Substitutions in a nanobody against an IDEAL domain protein

Our target is an IDEAL domain-containing protein from Alicyclobacillus, with this sequence: MMENTSKQQPTRPPFTPGELSQMADQVVHQAVTSWYRDWLRSQIDEALDARDKVRFHELADEWNQRYAR

Our starting nanobody, numbered sequentially along the chain rather than by an antibody scheme, is: QVQLQESGGGTVQPGGSLKLSCSAAPEIAGSIEDMGWFRQAPGQEREFVAGIRWKRGRTYYADSVKGRFTISRDNAMNAVYLQMNSVKAEDTAVYYCAATGLIVWIDDEEGYDYWGQGTQVTVSS

Folding the sequences together gives this model.
């Protein structure tokens, strides 16, 4: 009778379920932040091209608050 | 302390070409969002010539220079250039480089924080 003598403990996952959730949230947050930044910059350029001063200043104020030093 | 330095001004004949340069000091170069060229002839108000959205490279021109002048940038040199072609007598002015770390209405001179000392361009027969 052949016994399965190979006993392996599962390797500990590199991350806990809590750590994986935090990493996923960080990835989504970075993607949304990057997308929003690119979107906002393109809207600012379009407003300037259209000579829409009111829209431009609204968008530029948000950009300057979020991203300007 | 000089944070923007213009160069390339001089005398040029009508129909000729001239290239202006503006160098940004390293301490401000990384934070620039907008740069532009303005000019002032004697007895005139300073007027917008050309501007560039630094990070995306989008360019804007006053109607009086559109098709004749080109603004460009060189990220490695922290510099912006104004190529002036087909120059006219009315292009005679002191040309100023301007920059800001904010996104501003590109032709609104009050939005710019840093200014060069100016370089003279004279178009003479």
């Amino acid at each position: 009778m052949m016994e399965n003598t190979s006993k392996q403990q599962p390797t500990r996952p590199p991350f806990t379920p809590g750590e994986l959730s935090q990493m996923a949230d960080q990835v989504v947050h970075q993607a949304v932040t990057s997308w929003y930044r690119d979107w906002l910059r393109s809207q600012i350029d379009e407003a300037l091209d259209a000579r829409d001063k009111v829209r431009f200043h609204e968008l530029a104020d948000e950009w300057n608050q979020r991203y300007a030093r | 302390q000089v944070q923007l330095q213009e160069s390339g001004g001089g005398t040029v004949q009508p129909g000729g070409s001239l290239k202006l340069s503006c160098s940004a000091a390293p301490e401000i170069a990384g934070s620039i969002e907008d740069m532009g060229w303005f000019r002032q002839a004697p007895g005139q108000e300073r007027e917008f010539v050309a501007g560039i959205r630094w990070k995306r490279g989008r360019t804007y021109y006053a109607d009086s220079v559109k098709g004749r002048f080109t603004i460009s940038r060189d990220n490695a040199m922290n510099a912006v250039y104004l190529q002036m072609n087909s120059v006219k007598a009315e292009d005679t002015a002191v040309y100023y480089c301007a920059a800001t770390g904010l996104i501003v209405w590109i032709d609104d001179e009050e939005g710019y924080d840093y200014w060069g000392q100016g370089t003279q361009v004279t178009v003479s027969s």

Every structure here is a prediction, and each verdict on binding is computed from those structures, not measured.

We begin with R56Y in the nanobody's CDR2, and it ranks about level with the starting design, our baseline. The arginine lies against target R41 and forms a salt bridge with target D45. Tyrosine gives up the bridge, keeps R41 and reaches target W63. Elsewhere, binder I103 picks up R41, while binder R53 comes close to that same positive charge. The gains and losses may simply cancel.

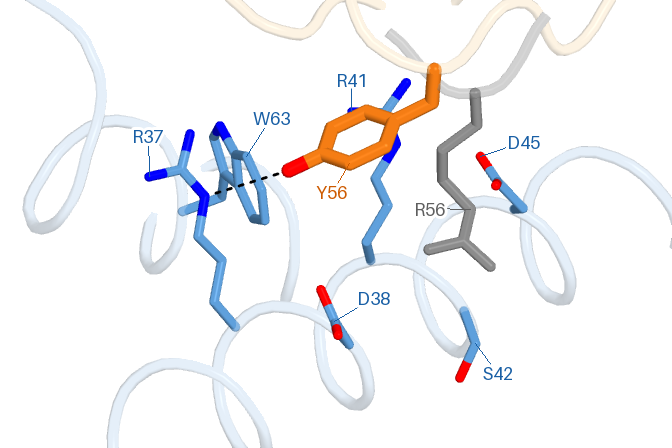
R56Y near target R41, D45 and W63, with the old side chain in gray, the new one in orange and target residues in blue. Only one of the repeated predictions is pictured each time, with dashes for its possible hydrogen bonds; only those that persist from model to model count as bonds in the text.

The next candidate, W105V in CDR3, ranks lower. In the baseline, the tryptophan spreads across target L48, R51, D52, K53 and F56. With valine, the complex cannot be placed reliably, so we have no new contacts to read. Presumably a small branched side chain cannot cover so broad a patch.

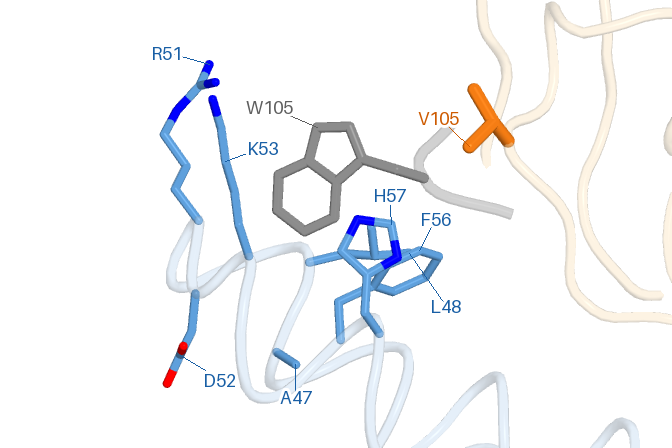
W105V beside target L48, R51, D52, K53 and F56.

With R53L in CDR2, the modelled interaction is essentially unchanged. The salt bridge from this arginine to target D45 disappears, and leucine only grazes target R41 and D45. Binder I103 meanwhile gains contact with target R41 and A60. The bridge looks dispensable here, though that extra packing may be compensating.

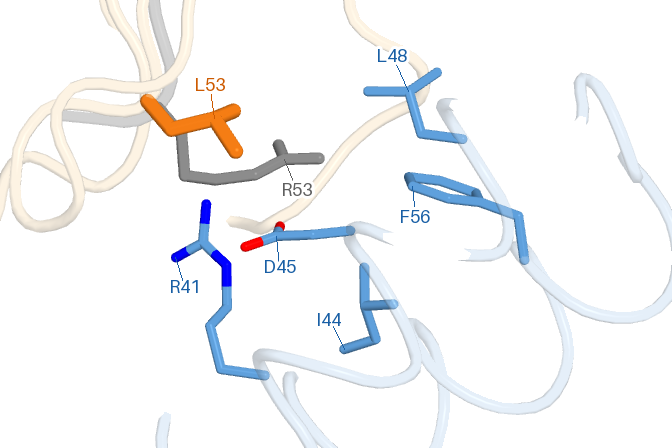
R53L with target R41 and D45 nearby.

Now consider W105M, which is expected to hurt. Methionine is long, flexible and hydrophobic, yet it yields no dependable arrangement to replace tryptophan's contacts with the target surface from L48 to F56. Taken with valine, this suggests that being greasy is not enough, and that the wide, flat ring matters.

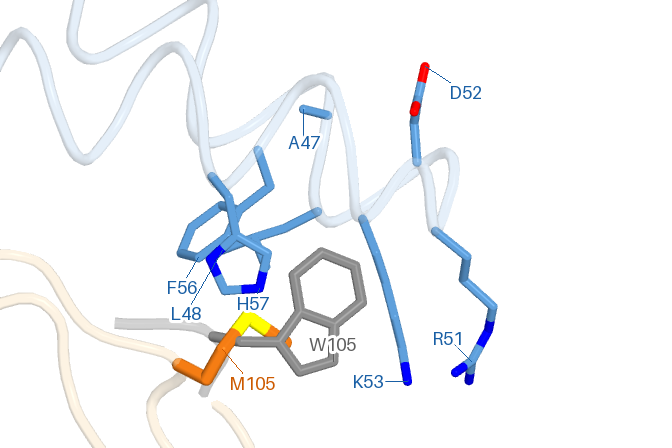
W105M among target L48, R51, K53 and F56.

In CDR1 we try E33W, and the modelled interaction gets weaker. The glutamate forms a salt bridge with target R41, whereas the tryptophan version has no trustworthy binding geometry. We remove a complementary charge and add bulk in the same step, so either could be responsible.

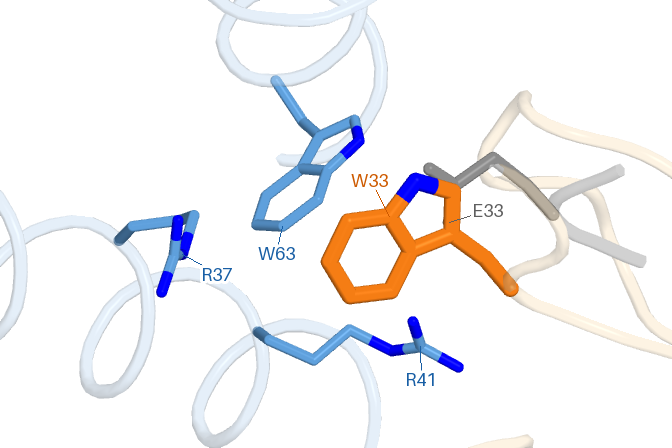
E33W near target R37, R41 and W63.

Back in CDR2, K55Y ranks about the same as the baseline. Tyrosine rests against target R41, just as lysine does. Its neighbour, binder R56, loses both its contact with R41 and its salt bridge to target D45. In this setting the ring finds no new partner.

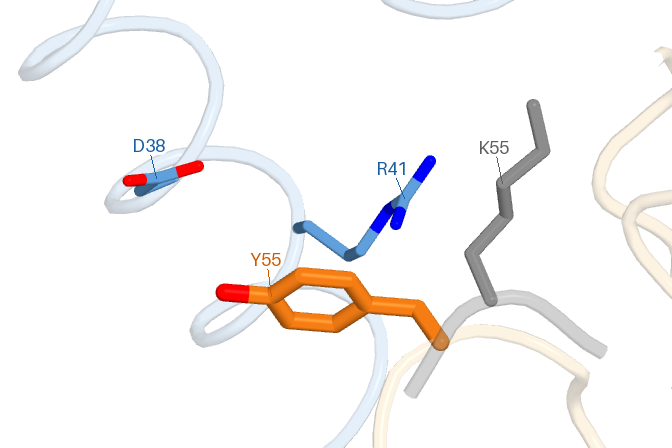
K55Y beside target D38 and R41.

The R56I candidate is expected neither to help nor to hurt. Isoleucine merely brushes target R41 and D45, where arginine makes close contact and a salt bridge, and binder I103 again picks up R41. As with tyrosine, position 56 does without its charge at no apparent cost.

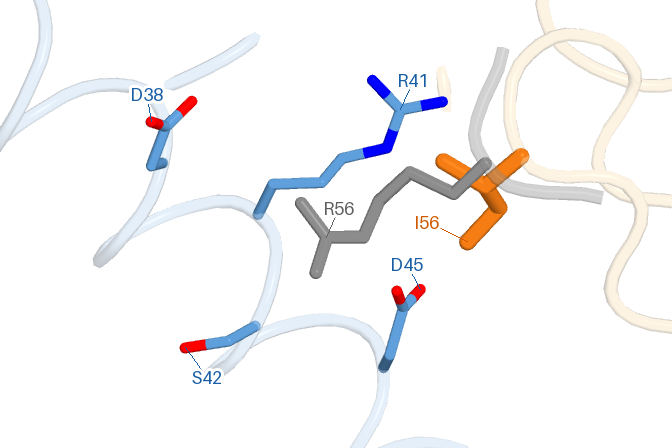
R56I with target R41, S42 and D45.

In CDR3, L102S leaves the ranking much as it is. Leucine sits against target N64, while the smaller serine only skims N64 and target A68. A hydrophobic side chain against a polar amide may have little to contribute, which would explain why it is hardly missed.

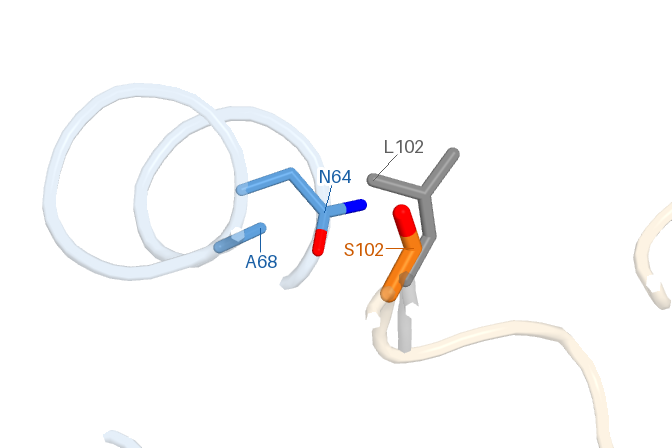
L102S next to target N64 and A68.

Further along that loop, V104L ranks worse. Valine makes only glancing contact with target F56, and with leucine the predicted docking becomes uncertain. So faint a contact doesn't explain the loss. One possibility is that valine helps shape the loop between binder I103 and W105.

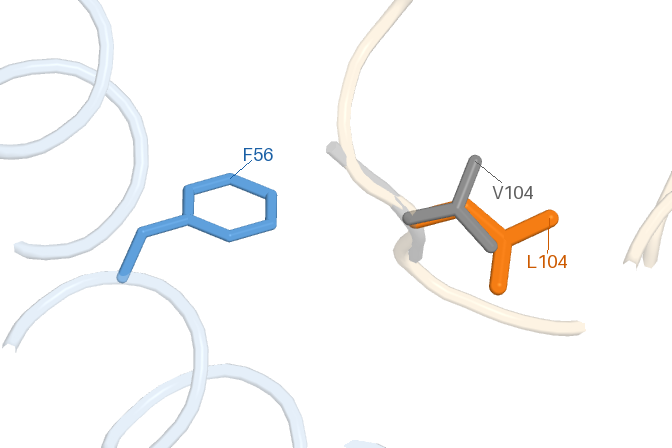
V104L alongside target F56.

With R56V, the modelled interaction holds about steady. Valine keeps the contact with target R41 but cannot form arginine's salt bridge to target D45. Aromatic and branched side chains have now proved equally acceptable here, suggesting that the starting design depends little on this arginine.

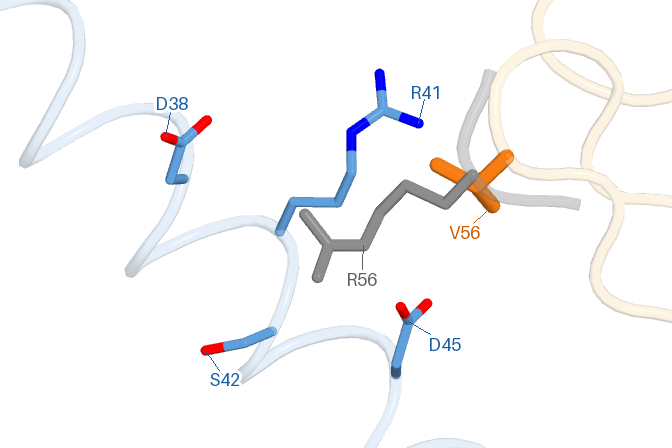
R56V near target R41, S42 and D45.

Moving to CDR1, S31A ranks neither higher nor lower. Serine has no consistent contact with the target, and alanine just reaches R69, the target's last residue. The lost hydroxyl has no evident partner across the interface, so there is little to give up.

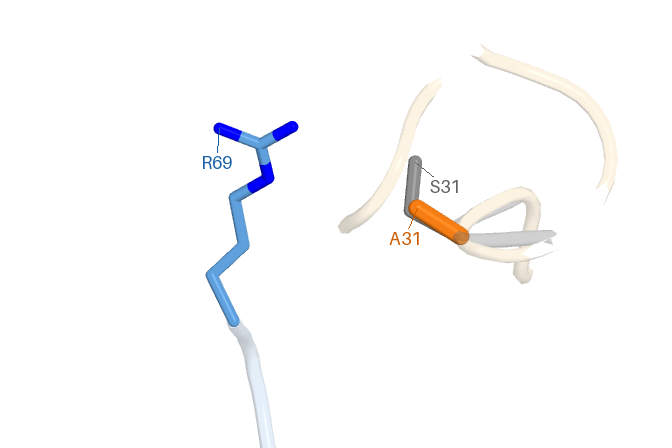
S31A with target R69.

For K55S, the ranking again hardly moves. Lysine's packing against target R41 is replaced by a hydrogen bond from serine, while binder R56 loses its salt bridge to target D45. This may be an even trade of polar interactions.

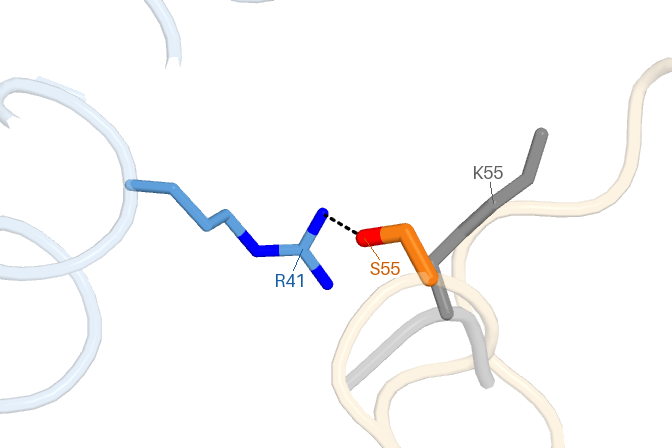
K55S beside target R41.

Then comes S31G, which makes no appreciable difference to predicted binding. Neither serine nor glycine engages the target steadily. Together with alanine, this marks position 31 as peripheral, at least for small residues.

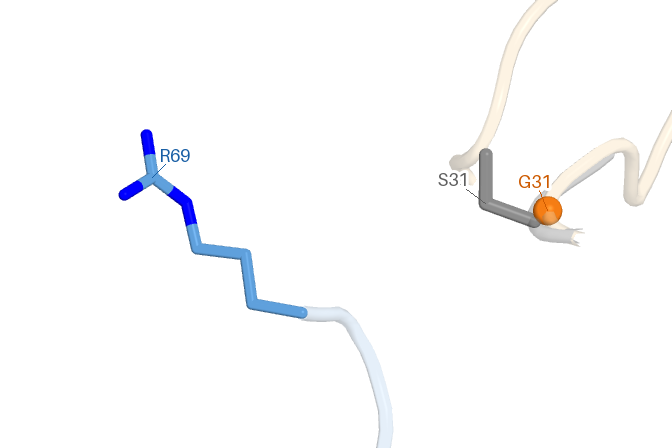
S31G near target R69.

The Y60V substitution in CDR2 is expected to hurt. Tyrosine leans on target L48, and the valine version gives no reliable complex. Valine is hydrophobic too, but it probably lacks the reach to cover that leucine, and it has no hydroxyl to offer the polar residues nearby. Nothing so far has displaced the starting design.

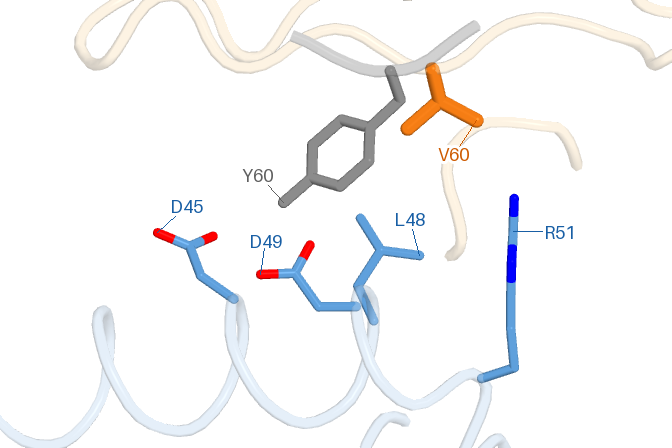
Y60V with target D45, L48, D49 and R51.

At position 103 in CDR3 we try I103Q, and the modelled interaction gets much stronger. Isoleucine contacts target I44, F56 and W63, with a backbone hydrogen bond to target N64. Glutamine keeps that bond and the contacts with I44 and W63, but exchanges F56 for target A60. Other loops gain as well: binder E33 meets target W63, binder R53 meets target L48, and binder R58 forms a salt bridge with target E46.

A polar residue is a surprising fit for such a hydrophobic patch, and no new side-chain hydrogen bond accounts for it. Perhaps its slimmer, more flexible stem lets the whole nanobody settle more closely. We carry I103Q forward as the new baseline.

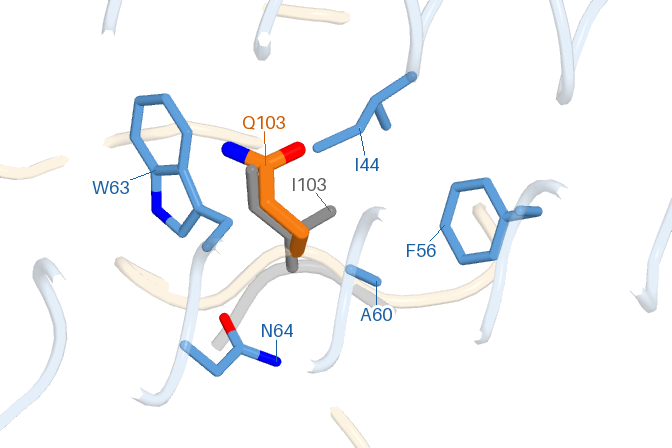
I103Q among target I44, F56, A60, W63 and N64.

On this baseline we revisit K55Y, and it ranks far higher. Where lysine lies against target R41 alone, tyrosine now contacts target D38, R41 and S42 and hydrogen-bonds to the backbone of D38. Binder R56 loses its contacts with R41 and S42 and its salt bridge to target D45, evidently an affordable price.

Recall that this same substitution makes no difference in the starting design. The two backgrounds differ only at position 103, so Q103 plausibly positions the nanobody where the ring can lie along the target helix. The baseline becomes I103Q+K55Y.

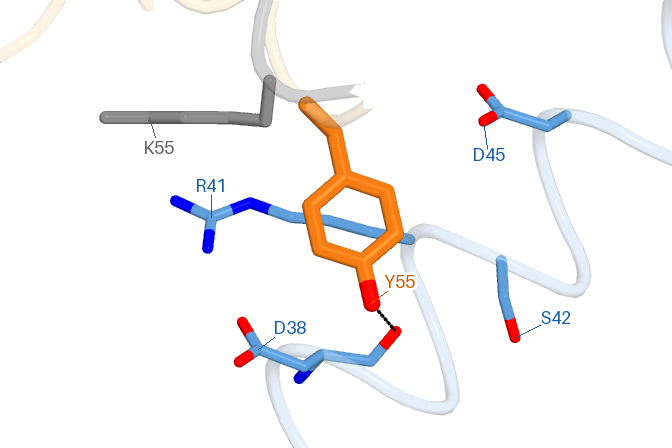
K55Y with target D38, R41, S42 and D45.

Our next candidate is I106T in CDR3, and it ranks far worse. Isoleucine presses against target L48, while with threonine no convincing complex emerges. Threonine keeps the branched shape but is shorter and polar. The likely lesson is that L48 needs hydrophobic cover from this position.

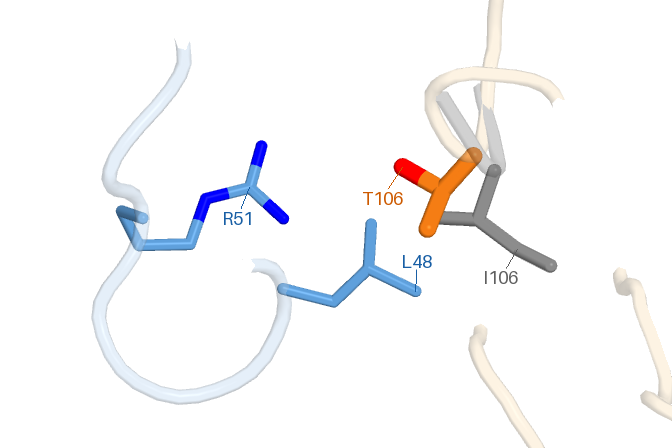
I106T beside target L48 and R51.

With G101I, also in CDR3, the modelled interaction gets weaker. Glycine and isoleucine both make only marginal contact with target W63 and A68, so the contacts offer no explanation. Glycine may permit a backbone shape that isoleucine resists.

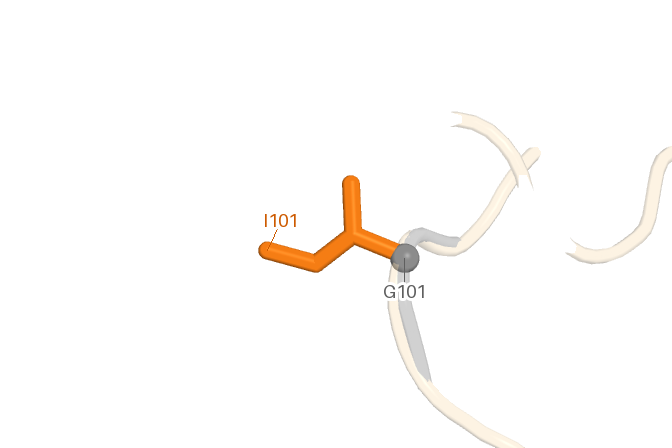
G101I, with no target residue close enough to be drawn.

The Y55I candidate ranks lower than the baseline. Isoleucine retains target R41 but loses tyrosine's contacts with target D38 and S42, including the hydrogen bond to the D38 backbone. Binder R56 recovers S42 and its salt bridge to target D45, which does not make up the difference. This supports the idea that, with Q103 present, tyrosine contributes through its reach and hydrogen bonding.

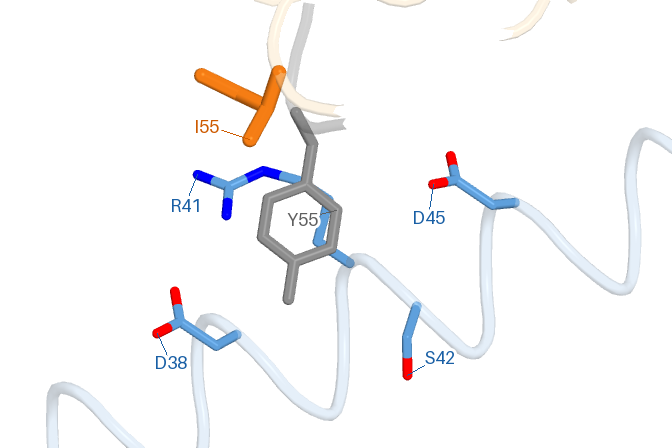
Y55I near target D38, R41, S42 and D45.

The best design overall is therefore I103Q+K55Y, which ranks far above the start, with a moderately confident predicted interface. Its sequence is: QVQLQESGGGTVQPGGSLKLSCSAAPEIAGSIEDMGWFRQAPGQEREFVAGIRWYRGRTYYADSVKGRFTISRDNAMNAVYLQMNSVKAEDTAVYYCAATGLQVWIDDEEGYDYWGQGTQVTVSS

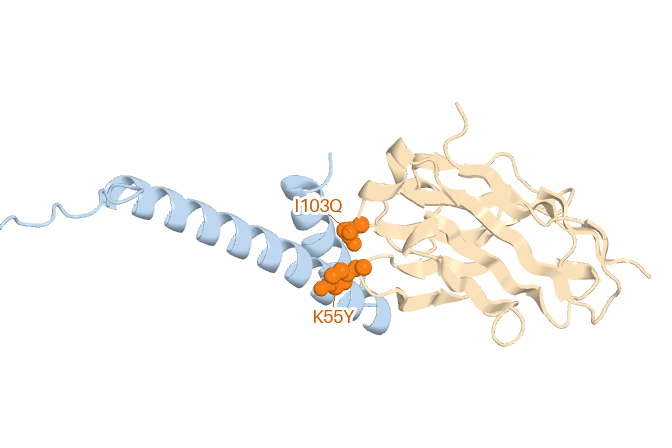
The final complex, with the target in pale blue, the binder in pale orange and the side chains changed by I103Q+K55Y as orange spheres.

So what does this target want? The predictions favor firm cover of its helical surface around L48 and F56. On the binder, that means the broad ring of W105, the hydrophobic I106, and the aromatic Y60, which in the final model also hydrogen-bonds to target D49. They favor glutamine at binder position 103, against target I44, A60 and W63, and, in its company, tyrosine at 55 along target D38 to S42.

Among the charges, the predictions favor keeping binder E33 opposite target R41. Binder R58 pairs with target E46 and D49, though no substitution tests its importance. Binder positions 31, 53, 56 and 102 tolerate the changes tried in the starting design, so a modelled salt bridge is not necessarily essential. What the predictions discourage is shrinking Y60 or W105, making I106 polar, putting tryptophan at 33, replacing Y55 with isoleucine, or enlarging G101 and V104, which seem to matter despite having so little contact with the target.